Mutations of a helical minibinder against a Bacteroidota DNA repair methyltransferase

The starting design was a 67-residue minibinder that laid two helices and their connecting loop against a methylated-DNA--[protein]-cysteine S-methyltransferase from Bacteroidota. Every structure and binding outcome described here was computed, not measured.

Target sequence, possibly one domain of the enzyme: MKLFYTDFETPLGKMIAIASETELKLLKFYDDKNIEKELQKLKLEKTEADLEIFKNLKIQIKEYFEGKRKSFDIKHNPFGSDFQIKTWKAIQKISYGSTSVYKELARKISSEKAARAVANACGQNKIVIIIPCHRVIGSNQKIGGYSAGVWRKAFLLNLENDN

Starting design: MEEDRESLSEGERSEVYDLLLEFFRDLEKAFKELEEEGKELTLSEVQKLFRKRLKYLKRQMRKLKKQ

Structure prediction before any mutation:
Amino acid sequence: MKLFYTDFETPLGKMIAIASETELKLLKFYDDKNIEKELQKLKLEKTEADLEIFKNLKIQIKEYFEGKRKSFDIKHNPFGSDFQIKTWKAIQKISYGSTSVYKELARKISSEKAARAVANACGQNKIVIIIPCHRVIGSNQKIGGYSAGVWRKAFLLNLENDN
Amino acid sequence: MEEDRESLSEGERSEVYDLLLEFFRDLEKAFKELEEEGKELTLSEVQKLFRKRLKYLKRQMRKLKKQ
Repeated sequence: MKLFYTDFETPLGKMIAIASETELKLLKFYDDKNIEKELQKLKLEKTEADLEIFKNLKIQIKEYFEGKRKSFDIKHNPFGSDFQIKTWKAIQKISYGSTSVYKELARKISSEKAARAVANACGQNKIVIIIPCHRVIGSNQKIGGYSAGVWRKAFLLNLENDN
Repeated sequence: MEEDRESLSEGERSEVYDLLLEFFRDLEKAFKELEEEGKELTLSEVQKLFRKRLKYLKRQMRKLKKQ
């Protein structure tokens, strides 16, 4: 599979995106603690390109940060385990401006005993913002973690709450 | 923030950019320090912290427009 990359600035810092011509595979902040591992997994065919999917992505992300967009129209098919993919699909059902709890998601996916596994899958999210892992929080309204820094999670939640 | 950009001089745009950079740097530092202390915030506490910092930022931006 031939993969391409682009990068672009956002209010929360520089992001990198990796895609085929038709499907997004990665969207992360450059200083994400998992970025080196993710880039290594995809290193075989990454070539910088100005694809239509990247043009659309940049427009939609800009609109999101401006508070004008609440959902995304970007095809994505990130690599992951069956459990990761199941978790990411469940996360995508959380509406803009809403939150869900790790334990509740775990119960929907398999059992609430899987809450730690769900949290780990959230931390391994390949496509941040579009797969809205920032909307998953801990019990008692605790904000929880975020692989690109809790300050970004706080900003995203505040942005969505104000719009 | 983006709404007022075209009405500003080049010097004012640079100062607005510096204020925004400071805002995000201070925000990152604050949360990083709380994480190092083992403190976990609720959504309500996060919202209060953001409103306080945004109020300060908005005040500083208004001072630039009056110059």

On the binder's first helix, Phe24, Leu27, Glu28 and Phe31 gathered around target Trp151, and Glu35 hydrogen-bonded to the backbone of target Val150. From the second helix, Val46 rested against target Ile143 and Ala154, and Phe50 against target Phe155 and Asn158. In between, the backbone of binder Glu40, Leu41 and Leu43 hydrogen-bonded to the target loop from Gln141 to Ile143. Each mutation was made in the best binder so far, called the working design, and judged against it.

1. Leu27Phe+Val46Tyr was predicted to bind far more weakly. Leu27 had lain against target Trp151, and Val46 against target Ile143 and Ala154, but the mutant could not be placed reliably. The larger aromatic side chains may have crowded the interface, although their effects could not be separated.

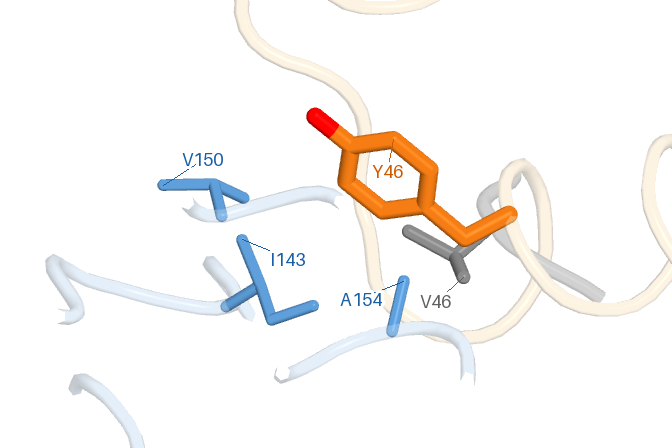
Val46Tyr beside target Ile143, Val150 and Ala154, with the old side chain in gray, the new one in orange and target residues in blue. Throughout, dashed lines are the polar contacts of just the one model drawn; the description keeps to bonds found in a majority of the models.

2. With Leu43Glu, the binder was predicted to bind much more weakly. Leu43 had shared a backbone hydrogen bond with target Gln141, and no dependable arrangement emerged for the mutant. Glutamate offers the same backbone groups, so the likelier problem was its charge near hydrophobic target side chains.

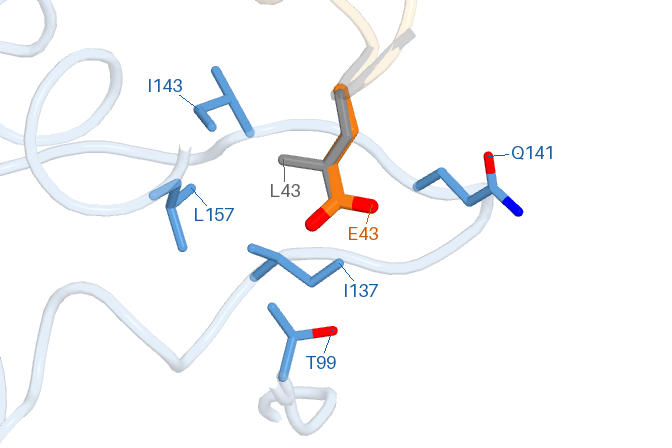
Leu43Glu with target Thr99, Ile137, Gln141, Ile143 and Leu157.

3. Glu28Ile left predicted binding about the same and was not kept. Isoleucine still touched target Trp151 and removed a negative charge near target Asp31, while binder Phe24 lost contact with target Pro11. Any relief of repulsion appeared to be small or offset.

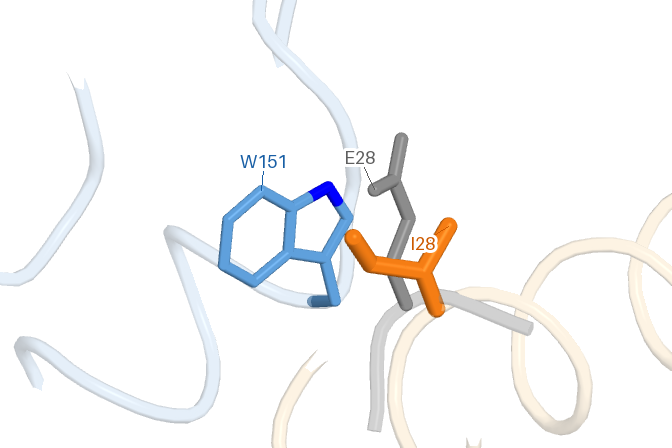
Glu28Ile beside target Trp151.

4. The Asp18Ala design was predicted to bind about as tightly as the working design, which stayed in place. Neither side chain at this first-helix position made steady contact with the target, consistent with the neutral result.

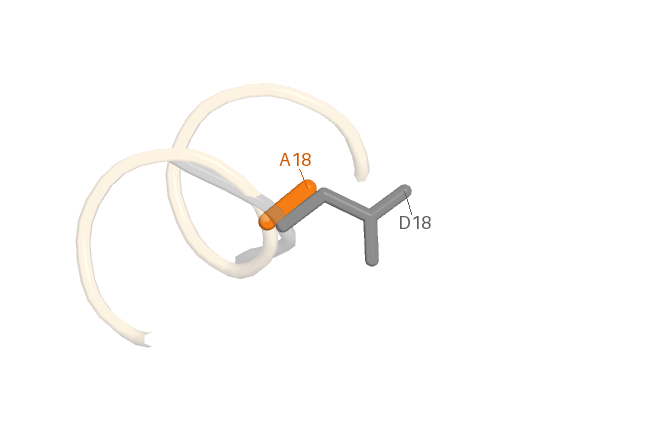
Asp18Ala, with no target residue near enough to be drawn.

5. Val46Ala+Arg51Gln was predicted to bind more tightly and became the working design. On the second helix, alanine only grazed target Ile143 and Ala154, against which valine had packed. Arg51 had merely brushed target Asp162, whereas Gln51, whose amide can donate or accept hydrogen bonds, formed one with target Asn158. That bond may have helped, as may the reduced bulk at position 46, but neither mutation was tested alone.

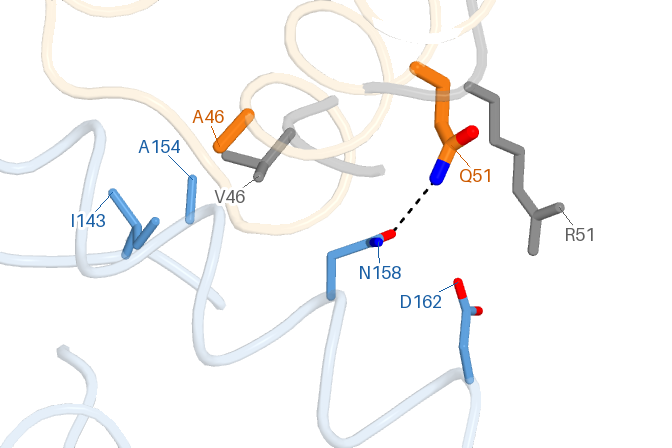
Val46Ala+Arg51Gln with target Ile143, Ala154, Asn158 and Asp162.

6. Glu2Asn+Leu27Lys gave a design predicted to bind far more weakly, with no trustworthy position on the target. Glu2 had lacked any lasting contact, while Leu27 had touched target Trp151. A charge within this hydrophobic cluster was therefore the more plausible cause, though the pairing left that unproven.

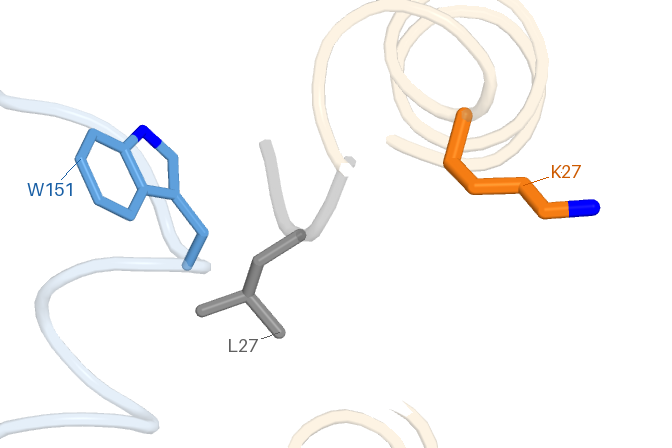
Leu27Lys beside target Trp151, with the mutant overlaid on the earlier design's pose.

7. Predicted binding was essentially unchanged by Glu40Asn, which was set aside. This loop residue kept its packing and backbone hydrogen bond with target Lys142 and added a hydrogen bond to the backbone of target Gly144. Such a bond may gain little when it replaces one to water.

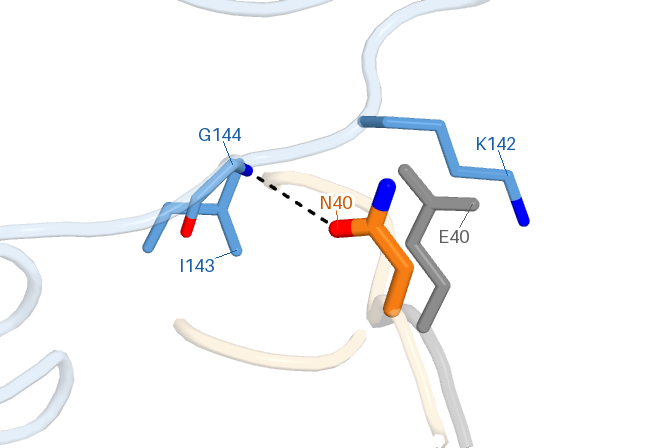
Glu40Asn with target Lys142, Ile143 and Gly144.

8. Leu43Val was predicted to bind about equally well and was not adopted. In the working design, Leu43 lay against target Ile137 and Ile143 and retained its backbone bond to Gln141. Valine preserved all of these and reached target Leu157, while binder Thr42 gained contact with target Gln141. Set beside the glutamate result, this suggested that hydrophobic character mattered more here than exact shape.

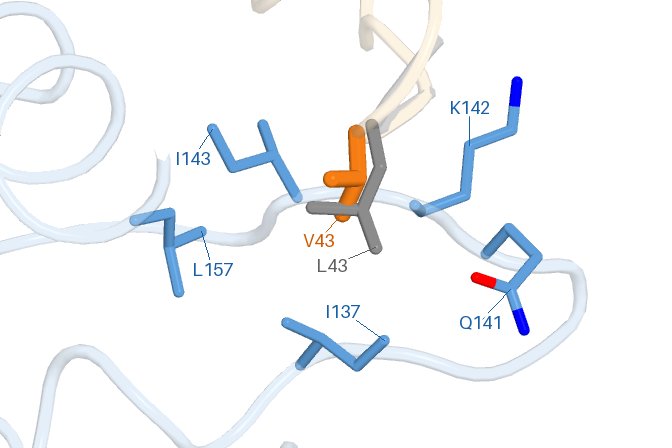
Leu43Val with target Ile137, Gln141, Lys142, Ile143 and Leu157.

9. Glu2Pro made no appreciable difference to predicted binding and was not carried forward. Proline restricts the backbone, but neither residue at this N-terminal position engaged the target consistently.

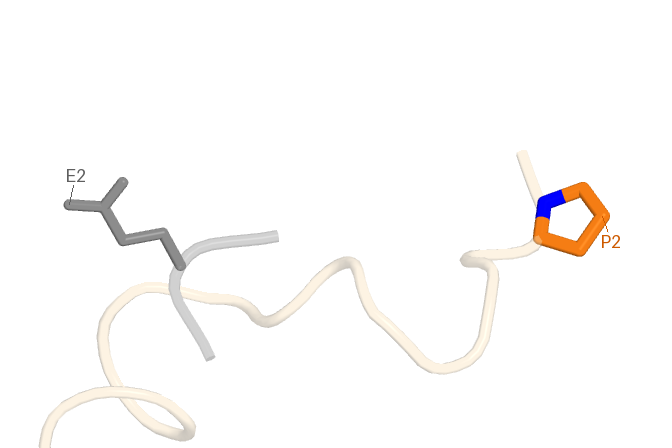
Glu2Pro, with the old binder overlaid on the new pose and no target residue close enough to show.

10. The Phe31Ile design was predicted to bind far more weakly. Phenylalanine had covered target Val150, Trp151 and Ala154, and isoleucine no longer reached Ala154. Elsewhere, binder Leu43 exchanged target Ile143 for Leu157, and binder Glu28 was no longer close to target Asp31. Hydrophobicity alone seemed insufficient, perhaps because a shorter, branched side chain could not fill the space of a flat ring.

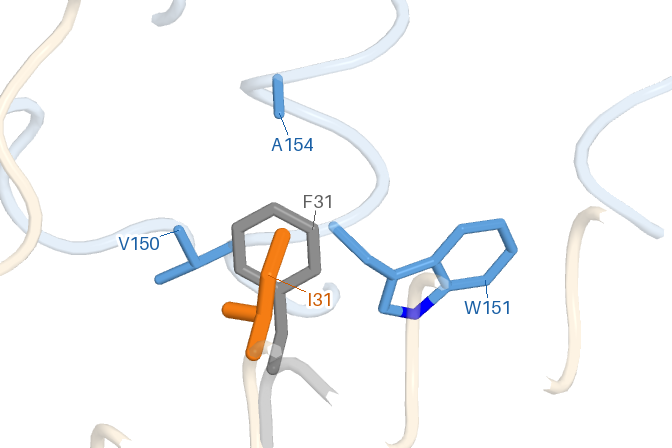
Phe31Ile with target Val150, Trp151 and Ala154.

11. Phe24Trp+Phe31Glu was predicted to bind much more weakly, and no reliable complex was obtained. Phe24 had spanned target Pro11, Leu12, Trp151 and Phe155, and Phe31 had covered the neighboring patch around Val150. The bulkier indole, the new charge on a nonpolar surface, or both could have been responsible.

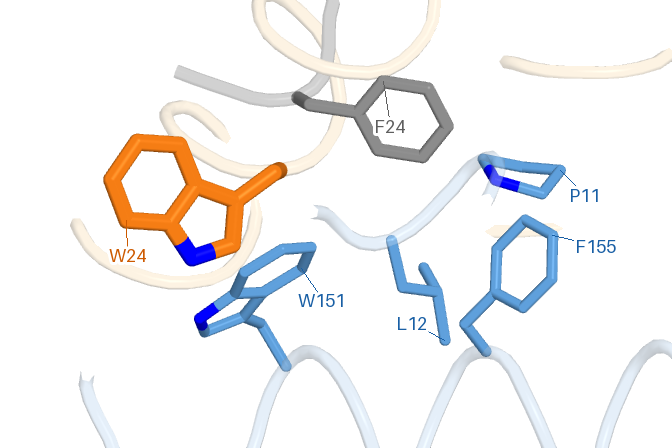
Phe24Trp with target Pro11, Leu12, Trp151 and Phe155.

12. After Phe50Lys, the binder was predicted to bind far more weakly. The ring had rested on target Phe155 and Asn158, whereas the lysine design had no well-defined placement. Burying a charge beside Phe155 would probably have been costly.

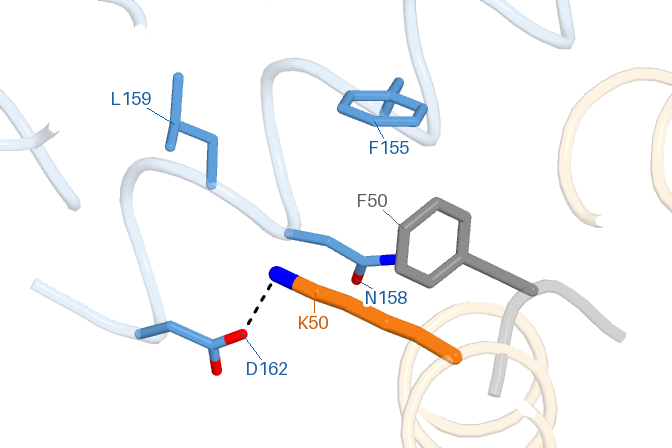
Phe50Lys with target Phe155, Asn158, Leu159 and Asp162.

13. Phe31Gln+Glu40Asp was predicted to bind much more weakly and could not be positioned with confidence. One mutation replaced the ring on target Val150, Trp151 and Ala154 with a polar amide, and the other shortened the loop side chain that had touched target Lys142. The earlier isoleucine result cast suspicion on position 31, but this pair could not settle the matter.

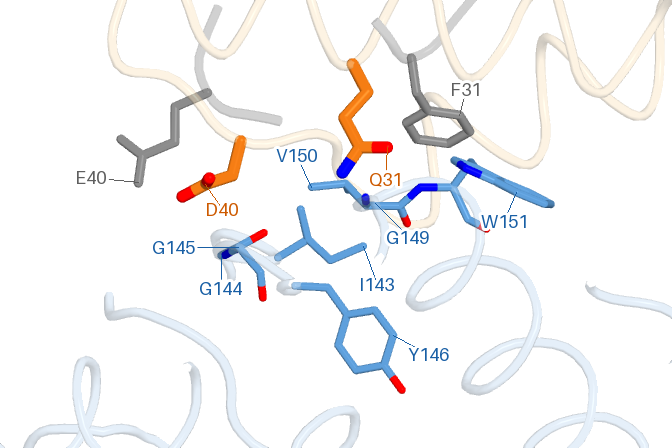
Phe31Gln+Glu40Asp overlaid on the earlier design's pose, with target residues including Ile143, Gly144, Val150 and Trp151.

14. Phe31Gln alone was also predicted to bind far more weakly, again without a reliable placement. It was thus sufficient for a large loss without Glu40Asp. Together with the isoleucine result, this suggested that the target patch of Val150, Trp151 and Ala154 needed a partner both broad and nonpolar.

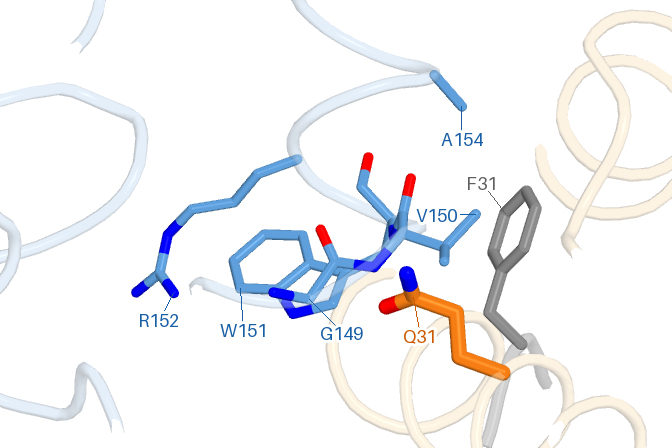
Phe31Gln overlaid on the earlier design's pose, with target Gly149, Val150, Trp151, Arg152 and Ala154.

15. With Gln47Met, predicted binding stayed level and the working design was retained. On the second helix, glutamine had made only glancing contact with target Asn158 and Asn161. Methionine settled against target Ala154 and Asn158, but binder Thr42 lost contact with target Lys142, so the changes may have balanced.

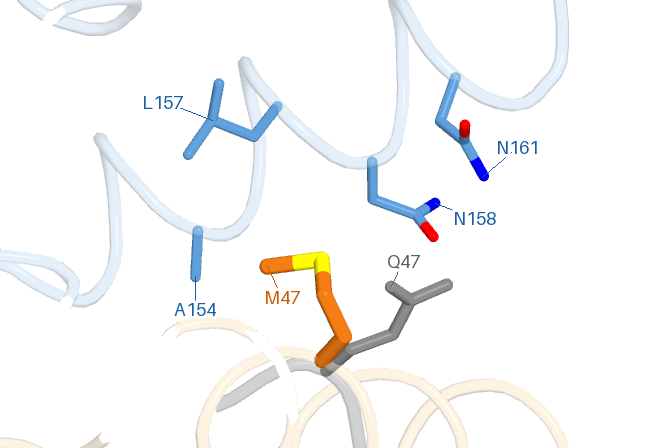
Gln47Met with target Ala154, Leu157, Asn158 and Asn161.

16. Phe50Val was predicted to bind more tightly and joined the working design. Valine kept the contacts with target Phe155 and Asn158 and added Ala154. Binder Phe23 and Leu27 now also reached target Phe155, while binder Leu43 traded target Ile143 for Leu157 and binder Thr42 lost target Lys142. A smaller side chain that, unlike lysine, remained nonpolar may have let both helices close around Phe155.

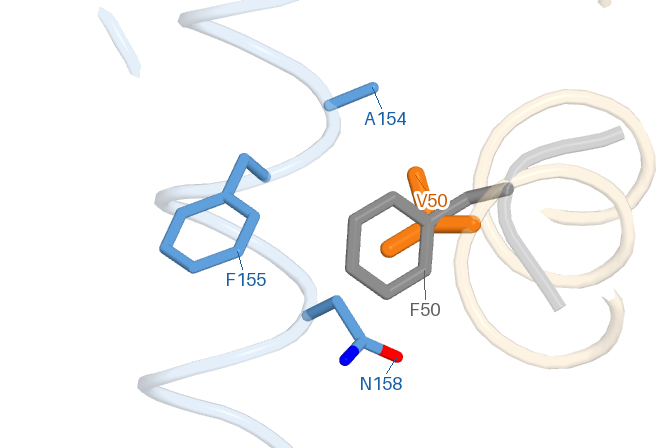
Phe50Val with target Ala154, Phe155 and Asn158.

17. Glu28Lys+Leu41Pro was predicted to bind about as tightly as the working design and was not kept. Lys28 stayed against target Trp151 and removed the like-charge pairing with target Asp31. Pro41 preserved the backbone hydrogen bond with target Ile143 and also packed against it. Binder Glu40 gained a hydrogen bond to the backbone of target Gly144, but binder Leu27 lost target Phe155, possibly offsetting these gains.

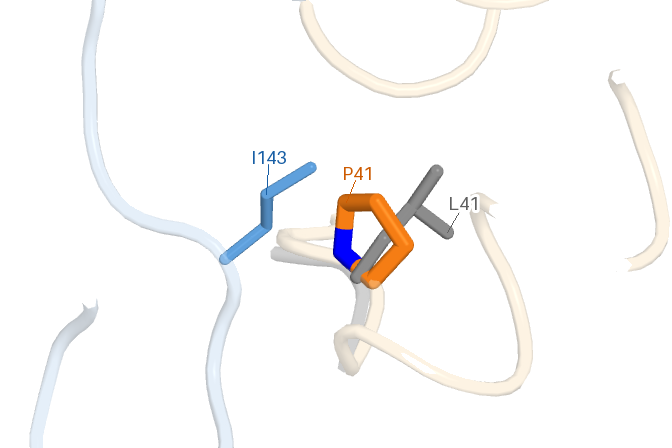
Leu41Pro beside target Ile143.

The best design overall was design 16, carrying Val46Ala+Phe50Val+Arg51Gln. Its interface was modelled with confidence, and it was predicted to bind far more tightly than the starting design.

Final design: MEEDRESLSEGERSEVYDLLLEFFRDLEKAFKELEEEGKELTLSEAQKLVQKRLKYLKRQMRKLKKQ

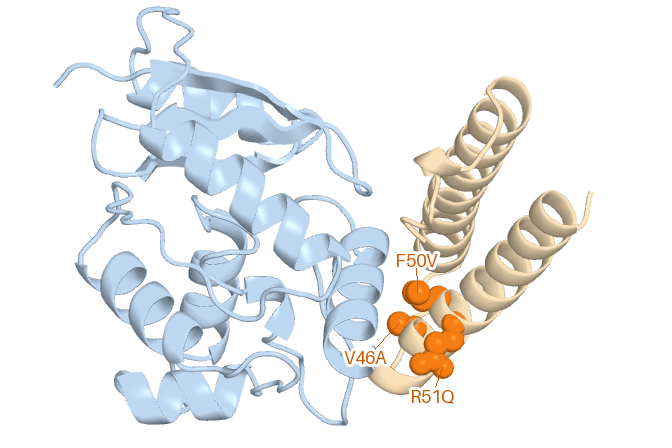
The whole final complex, with the target in pale blue, the binder in pale orange and side chains that differ from the start as orange spheres.

The predictions favored a binder that covered target Val150, Trp151, Ala154 and Phe155 with closely fitting nonpolar side chains, supplied by Phe23, Phe24, Leu27, Phe31 and Val50. Size preferences were local: phenylalanine outperformed isoleucine and glutamine at binder position 31, valine outperformed phenylalanine at 50, and either leucine or valine served at 43. Backbone hydrogen bonds from binder positions 40, 41 and 43 held the target loop from Gln141 to Ile143. Binder Ala46 and Gln51 were favored as a pair, with the glutamine bonding to target Asn158.

Removing the like charge near target Asp31 or adding a hydrogen bond to target Gly144 brought no evident predicted gain. The changes to avoid, according to the predictions, were loss of the ring at binder position 31, glutamate at 43 and lysine at 50. Larger aromatics at 24, 27 and 46 and lysine at 27 were also suspect, though only on the evidence of paired mutations.